# Mutating an antibody Fv against a GntR-type helix-turn-helix protein

The target was an HTH gntR-type domain-containing protein, possibly represented here by a single domain.

Target sequence: MEWEPDVPRWKQVYAVVEGRIADGTYPPGSQLPGVLAIQSEFGIAQMTARRVLTELRTAGLAQMHPGVGTFVSELPAQPK

The site centred on the helix running from K11 to D23, where the small or nonpolar residues A15, V16, G19 and A22 lay among charged neighbours, including E18 and D23. It extended to the acidic N-terminal segment, the loop after the helix and the C-terminal tail.

Starting Fv: VH: EVQLLESGGGLVQPGGSLRLSCAASGFTIGKYYMNWVRQAPGKGLEWVSSIRPNSDNTYYADSVKGRFTISRDNSKNTLYLQMNSLRAEDTAVYYCAGPSHTRLGDVWGQGTTVTVSS VL: DIQMTQSPSSLSASVGDRVTITCRSSQRVLYALNWYQQKPGKAPKLLIFVALIRDSGVPSRFRGSGSETDFTLTISGLQPEDSATYYCQQFRFSPQTFGGGTKVEIK

The predicted pose of the binder on its target:
């Protein structure tokens, strides 16, 4: 992939992970990659990787289970 | 390198059958979503069918449901489209599309032409 | 089914021009949208995935933007080899659907 310099990197990674949720790469109820896995795959800072997971939770696409990880929502938010 | 090569197209009469093949190299076909997409002469792209990785769950466009069957043979690393009860509106170039970094069809074959005419 | 409305259906532009192609979905597909380029007699080629990101080797003059329902492909500094038909495609809902295409011609 080619980074777009005038788009925040967290948003570009968010789009990739959201696309993988949409195409079934990460099925409902499955565990998403954690902060370290996201850092490793995309070569981004820890705070940026953490932001990706936070934004997915805020959007209703993921849920955090404390001490376990972040999981794809069983009933993903539907577009209106 | 990743490659897809379609074959099995040809001229067939309405009501006839054809089986398309898509030979894959450079990756394991059963690990990815695989798709058939068609393009009628002078027209746009139309998704036809998909098969899920690691299962035999299949999906079809309404226009082909009940007539077409997508399948794969992992031992031959090959995707198939069995087309029955062919109609004139099925005339198109048929593309096999598959693995990507996003599993959305980054790699396309050259296509194989199906012509349905009396 | 999700309708993808692509506009314009065709355009003619000069080398060096900025070209803008739009795609609008009938429902929110968020970032689940791709852009393809197709030259006559060839298979489609992925340009932009997840609305935003260029595929490897795609020139920087191509840019995808938008989310939700309204998406744009921009070509800044049009080149002769960019003469092609461009398609958007949503993959959030089954069946996956393509826009009707935009044919770009060089004057």
């Amino acid at each position: 992939m080619e980074w777009e310099p005038d788009v925040p990197r967290w948003k570009q990674v968010y789009a990739v992970v959201e696309g993988r949720i949409a195409d079934g790469t990460y099925p409902p109820g499955s565990q998403l990659p954690g902060v370290l896995a996201i850092q490793s795959e995309f070569g981004i800072a820890q705070m940026t990787a953490r932001r990706v997971l936070t934004e997915l939770r805020t959007a209703g696409l993921a849920q955090m289970h404390p001490g376990v990880g972040t999981f794809v929502s069983e009933l993903p938010a539907q577009p209106k | 390198e990743v490659q897809l090569l379609e074959s099995g197209g040809g001229l067939v009469q309405p009501g006839g059958s054809l089986r398309l093949s898509c030979a894959a190299s450079g990756f394991t076909i059963g690990k990815y979503y695989m798709n058939w997409v068609r393009q009628a002469p002078g027209k746009g792209l139309e998704w036809v069918s998909s098969i899920r990785p690691n299962s035999d769950n299949t999906y079809y466009a309404d226009s082909v449901k009940g007539r077409f069957t997508i399948s794969r043979d992992n031992s031959k690393n090959t995707l198939y489209l069995q087309m029955n009860s062919l109609r004139a509106e099925d005339t198109a170039v048929y593309y096999c599309a598959g693995p990507s970094h996003t599993r959305l069809g980054d790699v396309w074959g050259q296509g194989t032409t199906v012509t349905v005419s009396s | 089914d999700i309708q993808m409305t692509q506009s314009p259906s065709s355009l003619s532009a000069s080398v060096g021009d900025r070209v803008t192609i739009t795609c609008r979905s009938s429902q929110r597909v968020l970032y689940a949208l791709n852009w393809y380029q197709q030259k006559p007699g060839k298979a489609p080629k992925l340009l932009i995935f997840v609305a935003l990101i260029r595929d490897s080797g795609v020139p920087s003059r191509f840019r995808g933007s938008g989310s939700e329902t309204d998406f744009t492909l921009t070509i800044s500094g049009l080149q002769p080899e960019d003469s092609a038909t461009y398609y958007c495609q949503q993959f959030r809902f089954s069946p996956q659907t393509f826009g009707g295409g935009t044919k770009v011609e060089i004057k």

Numbering is sequential along each chain. Antibody residues are marked heavy or light, and unmarked residues belong to the target. At the start, the light chain supplied most of the interface: CDR-L1 and CDR-L3 lay against the helix, while CDR-L2 reached from the helix to the N-terminus. All structures and binding changes came from computational prediction, with nothing measured at the bench. Each candidate was compared with its parent, the best design up to that point.

## Light R54→H and F91→N

This pair of mutations was predicted to diminish binding sharply. In the parent, light R54 in CDR-L2 formed a salt bridge with E4 and a main-chain hydrogen bond with E2, while light F91 in CDR-L3 covered G19, A22 and D23. The candidate could not be placed reliably. Histidine is shorter than arginine and mostly neutral, and asparagine lacks a broad nonpolar face, so either mutation could have been responsible.

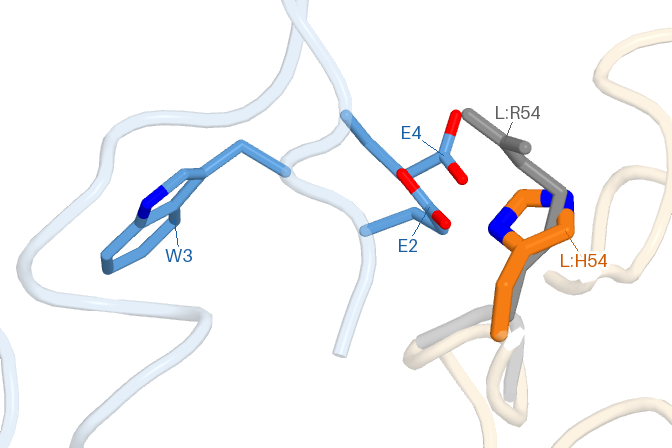
Light R54→H is overlaid on the parent's pose near target E2, W3 and E4, with the old side chain gray, the new one orange and target residues blue. Throughout, dashed lines are the polar contacts of just the one model drawn; only those that persist from model to model count as bonds in the text.

## Heavy R103→N with light L30→N, F91→S and F93→S

With these small polar replacements, predicted affinity decreased steeply. Light L30 had rested against E18, light F91 against the helix end and light F93 against P79, while heavy R103 only grazed D23. No dependable complex emerged, but stripping so much hydrophobic surface from CDR-L1 and CDR-L3 was a plausible cause.

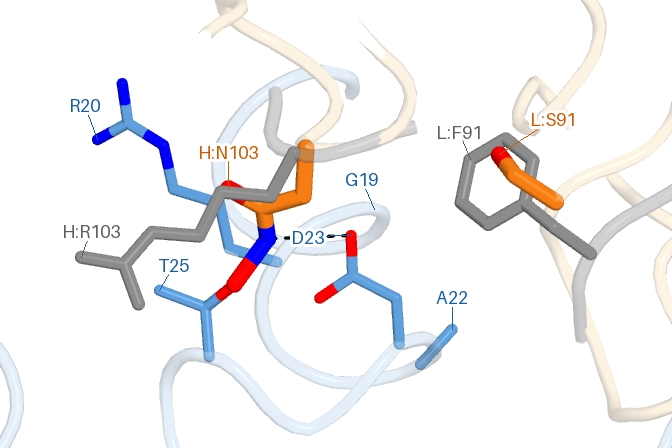
Light F91→S and heavy R103→N are shown with target G19, R20, A22, D23 and T25.

## Heavy Y33→S and R103→S

The two serines were predicted to boost binding, and both were carried forward. Heavy Y33 in CDR-H1 had leaned on D23, which its replacement only brushed. Heavy S103 in CDR-H3 lost the arginine's marginal contact with the same residue. Since both positions gave up contact, the local interactions did not explain the gain.

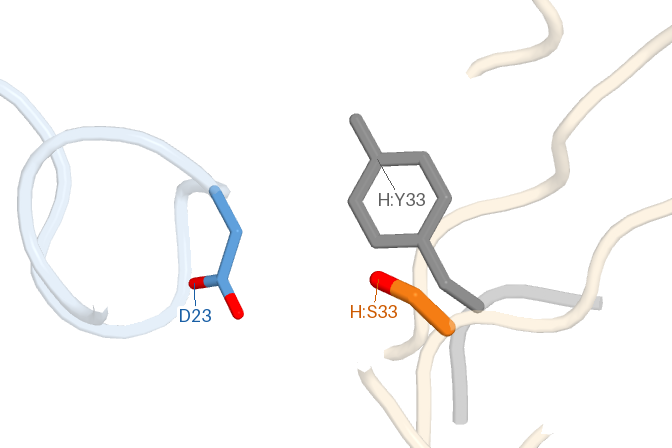
Heavy Y33→S is shown beside target D23.

## Heavy H101→F and T102→H with light I53→Y and S56→I

Predicted affinity fell far below the parent's with this set. Heavy T102 had sat against G19, and light I53 against M1 and Q12; the other two positions made only glancing contacts. Every replacement added bulk, so crowding was possible, although the candidate's placement was too uncertain to show it.

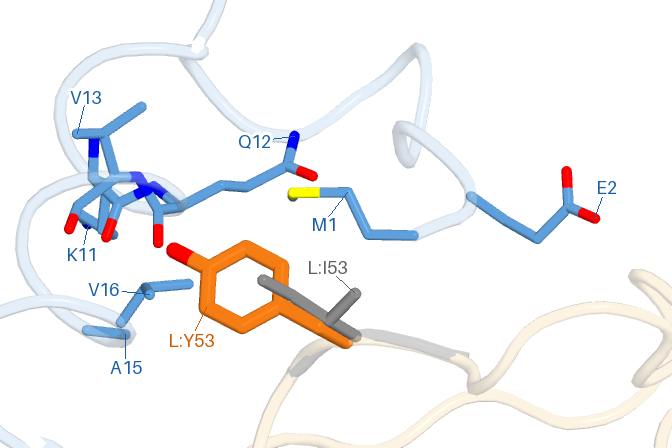
Light I53→Y is overlaid on the parent's pose among target M1, E2, Q12, A15 and V16.

## Light R54→Y and R92→F

Exchanging both arginines for aromatics greatly decreased predicted affinity. Light R92 had only skimmed E18, A22, L61 and Q78, whereas light R54 lay along E2 and paired with the charge of E4. There was no trustworthy model of the new interface, but the loss of positive charge beside the acidic N-terminus was again a reasonable suspect.

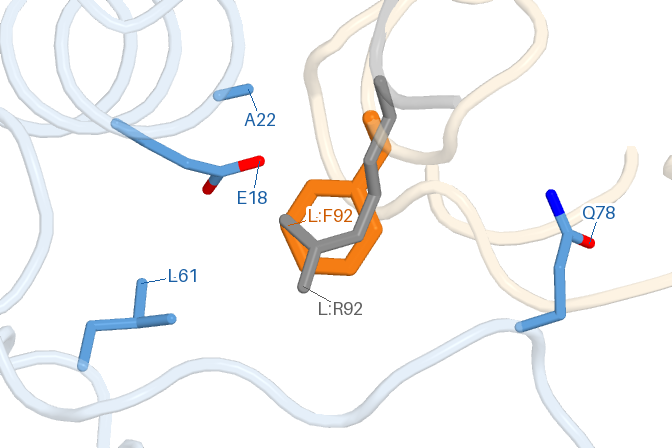
Light R92→F is shown with target E18, A22, L61 and Q78.

## Heavy T102→K with light I53→L, R54→D and F91→H

This candidate was predicted to bind much more weakly and had no well-defined orientation. Aspartate at light 54 would have faced E2 and E4 with a like charge. The other mutations altered residues that covered G19 and its neighbours or met M1 and Q12, so repulsion was only one possible contributor.

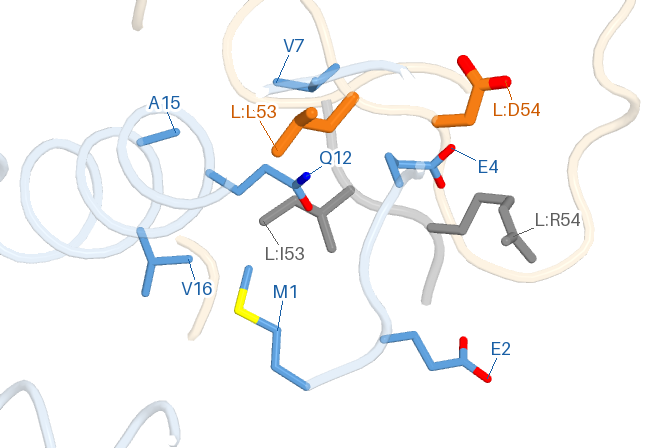
Light I53→L and R54→D are shown near target M1, E2, E4 and Q12.

## Heavy T102→I and light L30→G

Predicted affinity increased with this pair, which became part of the parent. Heavy I102 held no consistent contact where the threonine had met G19, and nearby heavy L104 settled against G19 instead. Light G30 retained only a trace of the leucine's contact with E18. The loops may have seated differently, but neither mutation could be credited alone.

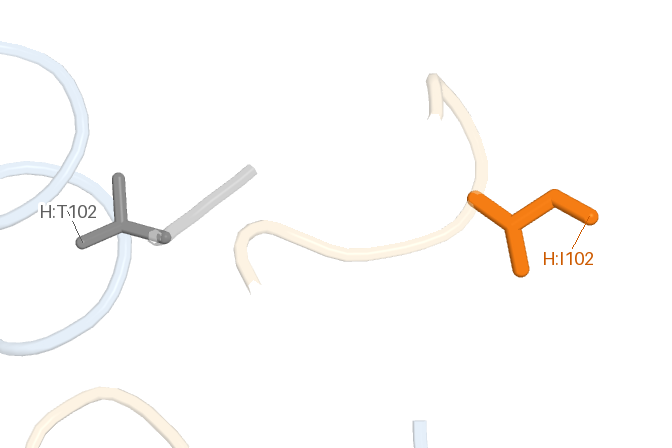
Heavy T102→I is shown with the earlier binder laid onto the candidate's pose and no target residue near enough to draw.

## Heavy R52→K with light Y31→L, F91→W and R92→K

Together these mutations were predicted to diminish binding severely. Heavy R52 in CDR-H2 had been hydrogen-bonded to the backbone of A22 and D23, and light Y31 had spread across K11, Y14 and A15. Lysine cannot reproduce arginine's array of donors, leucine has no ring, and tryptophan may have been too large at light 91. Without a reliable structure, these remained inferences.

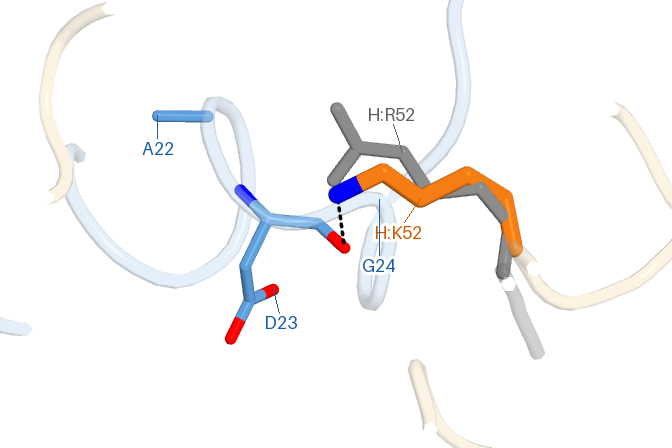
Heavy R52→K is shown beside target A22, D23 and G24.

## Heavy S33→K and light Y31→N

Here predicted affinity decreased. Light N31 kept the contact with A15 and the backbone hydrogen bond to E18, and added another hydrogen bond to E18, but it no longer covered K11 and Y14. Heavy K33 lay against D23, while heavy I102 picked up V16 and R20 as heavy L104 left G19. The new contacts may not have repaid the lost aromatic packing, though the lysine could also have carried a cost.

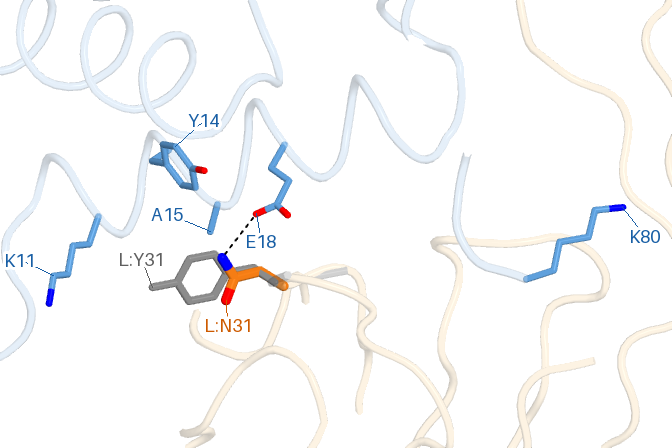
Light Y31→N is shown with target K11, Y14, A15, E18 and K80.

## Heavy N54→Y and S103→T with light A32→V and L52→I

This combination was predicted to boost binding, and the candidate became the parent. Light V32 fitted against E18 and A22, where alanine had scarcely reached A22. Light I52 replaced the leucine's loose contacts with packing against Q12 and A15. Heavy Y54 skirted G24, T25 and P27, and heavy T103 had no stable partner. Elsewhere, light F93 gained Q78, while light Y31 lost K11 and heavy L104 lost G19. A closer fit of the two β-branched light-chain residues to the helix was an attractive explanation, although neither was tested alone.

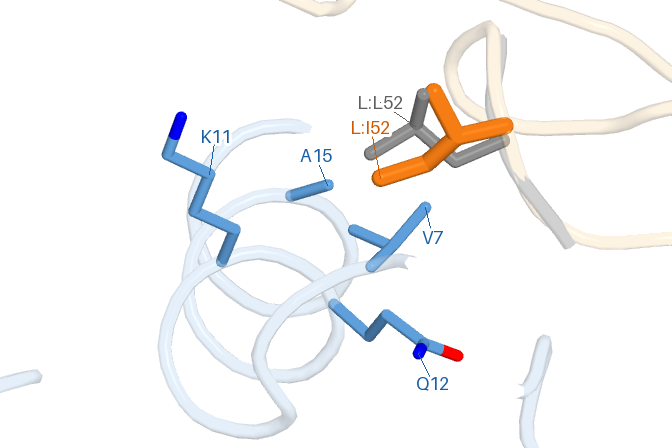
Light L52→I is shown among target V7, K11, Q12 and A15.

## Light Y31→K, V50→T, I53→D and F91→M

A large decrease in predicted affinity followed these mutations. The original residues formed a largely nonpolar surface stretching from M1 and Q12 to D23, with light V50 over A15 and V16. Introducing charges and a hydroxyl while removing two rings probably spoiled that match, and no credible binding geometry was found.

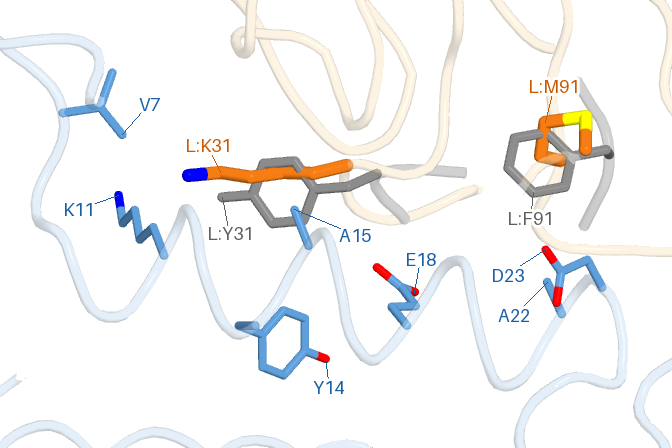
Light Y31→K and F91→M are overlaid on the parent's pose near target Y14, A15, E18, A22 and D23.

## Light R92→K and F93→Y

Predicted affinity was essentially unchanged by this pair, so the parent stayed. Light K92 formed a salt bridge with E18 in place of the arginine's faint contacts. Light Y93 gave up packing on A77 and Q78 and only brushed P79. The effects may have cancelled, or both may have been small.

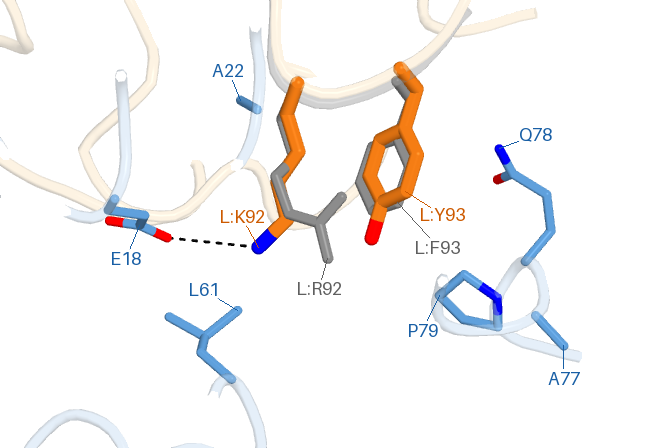
Light R92→K and F93→Y are shown with target E18, A22, L61, A77, Q78 and P79.

## Heavy R52→S and I102→L with light F91→E and S94→R

These mutations were predicted to diminish binding. Heavy S52 lost the hydrogen bonds to the A22 and D23 backbone. Light E91 hardly reached A22 and put a negative charge where phenylalanine had met acidic D23. Light R54 also lost its packing and backbone hydrogen bond with E4. Heavy L102 added V16, light V32 added G19 and light R94 grazed A22, apparently too little to compensate.

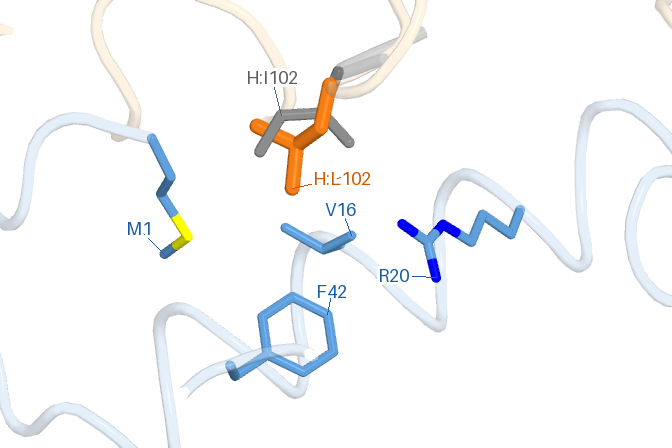
Heavy I102→L is shown near target M1, V16, R20 and F42.

## Heavy H101→L and light R92→K

This pair left predicted binding about level and was not kept. Heavy L101 rested on G19, whereas the histidine had only skimmed R20 and T25, and light K92 again paired with E18. Heavy I102, meanwhile, lost M1. For a second time, the added salt bridge came with no net benefit.

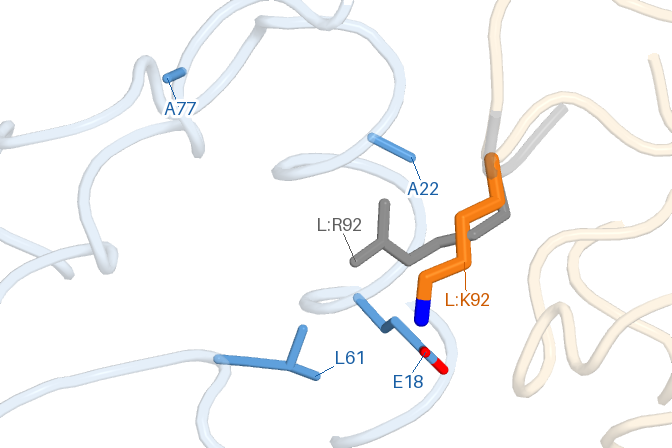
Light R92→K is shown with target E18, A22, L61 and A77.

## Heavy K31→T and H101→L

No appreciable change in affinity was predicted, and the parent was retained. Heavy position 31 made no lasting contact with either side chain. Heavy L101 now had none either, suggesting that its earlier fit against G19 was not robust, and heavy I102 again left M1.

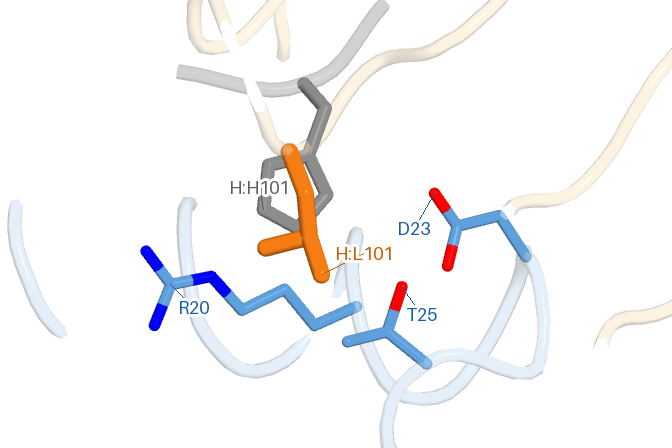
Heavy H101→L is shown near target R20, D23 and T25.

## Heavy S33→N and light G30→R

Predicted affinity decreased greatly with these two mutations. Locally they looked favorable: heavy N33 still lay against D23, and light R30 gained a salt bridge with E18 and a hydrogen bond to the A59 backbone. However, light Y31 lost its backbone hydrogen bond to E18, and light R54 lost both packing and a backbone hydrogen bond with E4. Accommodating the larger residues may have shifted the light chain, a cost that new packing on K11 and E2 did not appear to offset.

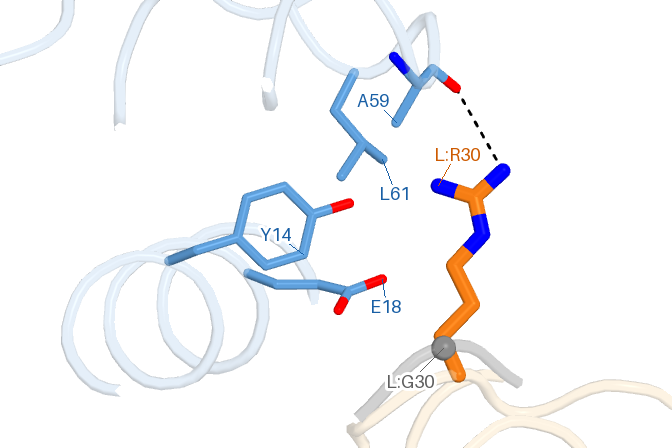
Light G30→R is shown with target Y14, E18, A59 and L61.

## Light Y31→F and F93→G

The candidate's predicted affinity roughly matched the parent's, and neither mutation was adopted. Light F31 preserved the contacts with Y14 and A15 and the backbone hydrogen bond to E18, and it also reached K11. Light G93 released A77 and Q78. The tyrosine hydroxyl and the tail contacts therefore seemed dispensable, unless a gain at one position masked a loss at the other.

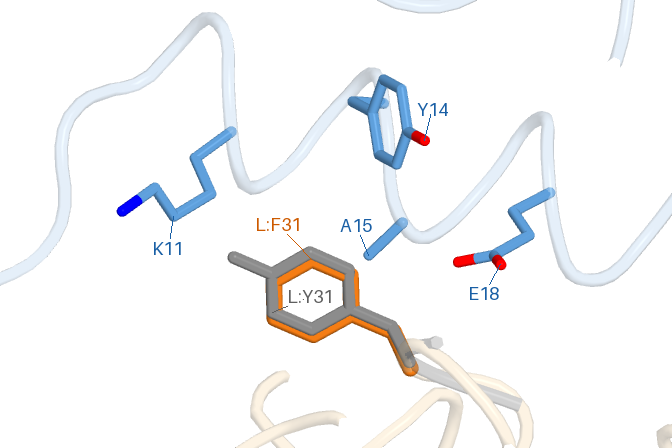
Light Y31→F is shown beside target K11, Y14, A15 and E18.

## The final design and what the predictions favored

The best design carried heavy Y33→S, N54→Y, T102→I and R103→T (by way of serine), with light L30→G, A32→V and L52→I. Its predicted affinity was far above that of the starting Fv, and its interface was modelled with confidence.

Final Fv: VH: EVQLLESGGGLVQPGGSLRLSCAASGFTIGKYSMNWVRQAPGKGLEWVSSIRPYSDNTYYADSVKGRFTISRDNSKNTLYLQMNSLRAEDTAVYYCAGPSHITLGDVWGQGTTVTVSS VL: DIQMTQSPSSLSASVGDRVTITCRSSQRVGYVLNWYQQKPGKAPKLLIFVAIIRDSGVPSRFRGSGSETDFTLTISGLQPEDSATYYCQQFRFSPQTFGGGTKVEIK

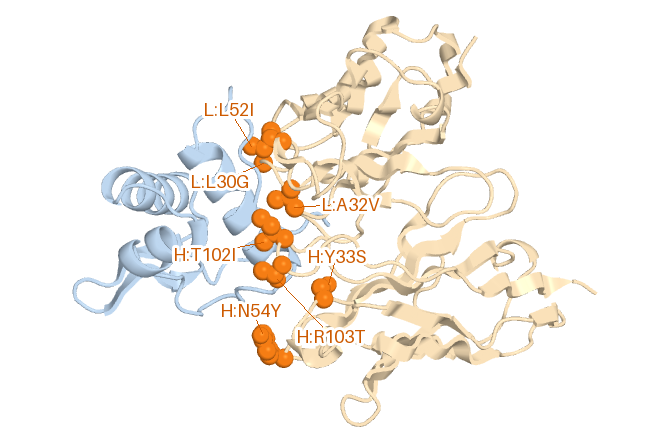
The final complex is shown with the target pale blue, the binder pale orange and side chains that differ from the start as orange spheres.

The predictions favored nonpolar cover along the target helix: compact branched side chains at light 32, 50, 52 and 53, tyrosine or phenylalanine at light 31 over Y14 and A15, and phenylalanine at light 91 over G19, A22 and D23. Arginines flanked this surface, with light R54 pairing with E2 and E4, light framework R63 with D6, and heavy R52 bonding to the backbone at the helix end. Every candidate that replaced light R54, light F91 or heavy R52 lost predicted affinity, though always alongside other mutations.

The favored designs also had small residues at heavy 33 and light 30, while heavy 101 and light 92 and 93 tolerated some variation. The changes to avoid, by these predictions, were polar or charged replacements in the helix-facing patch and loss of positive charge beside the acidic N-terminus. Extra hydrogen bonds or salt bridges to E18 never accompanied a predicted gain, so preserving the existing packing and backbone hydrogen bonds appeared to matter more.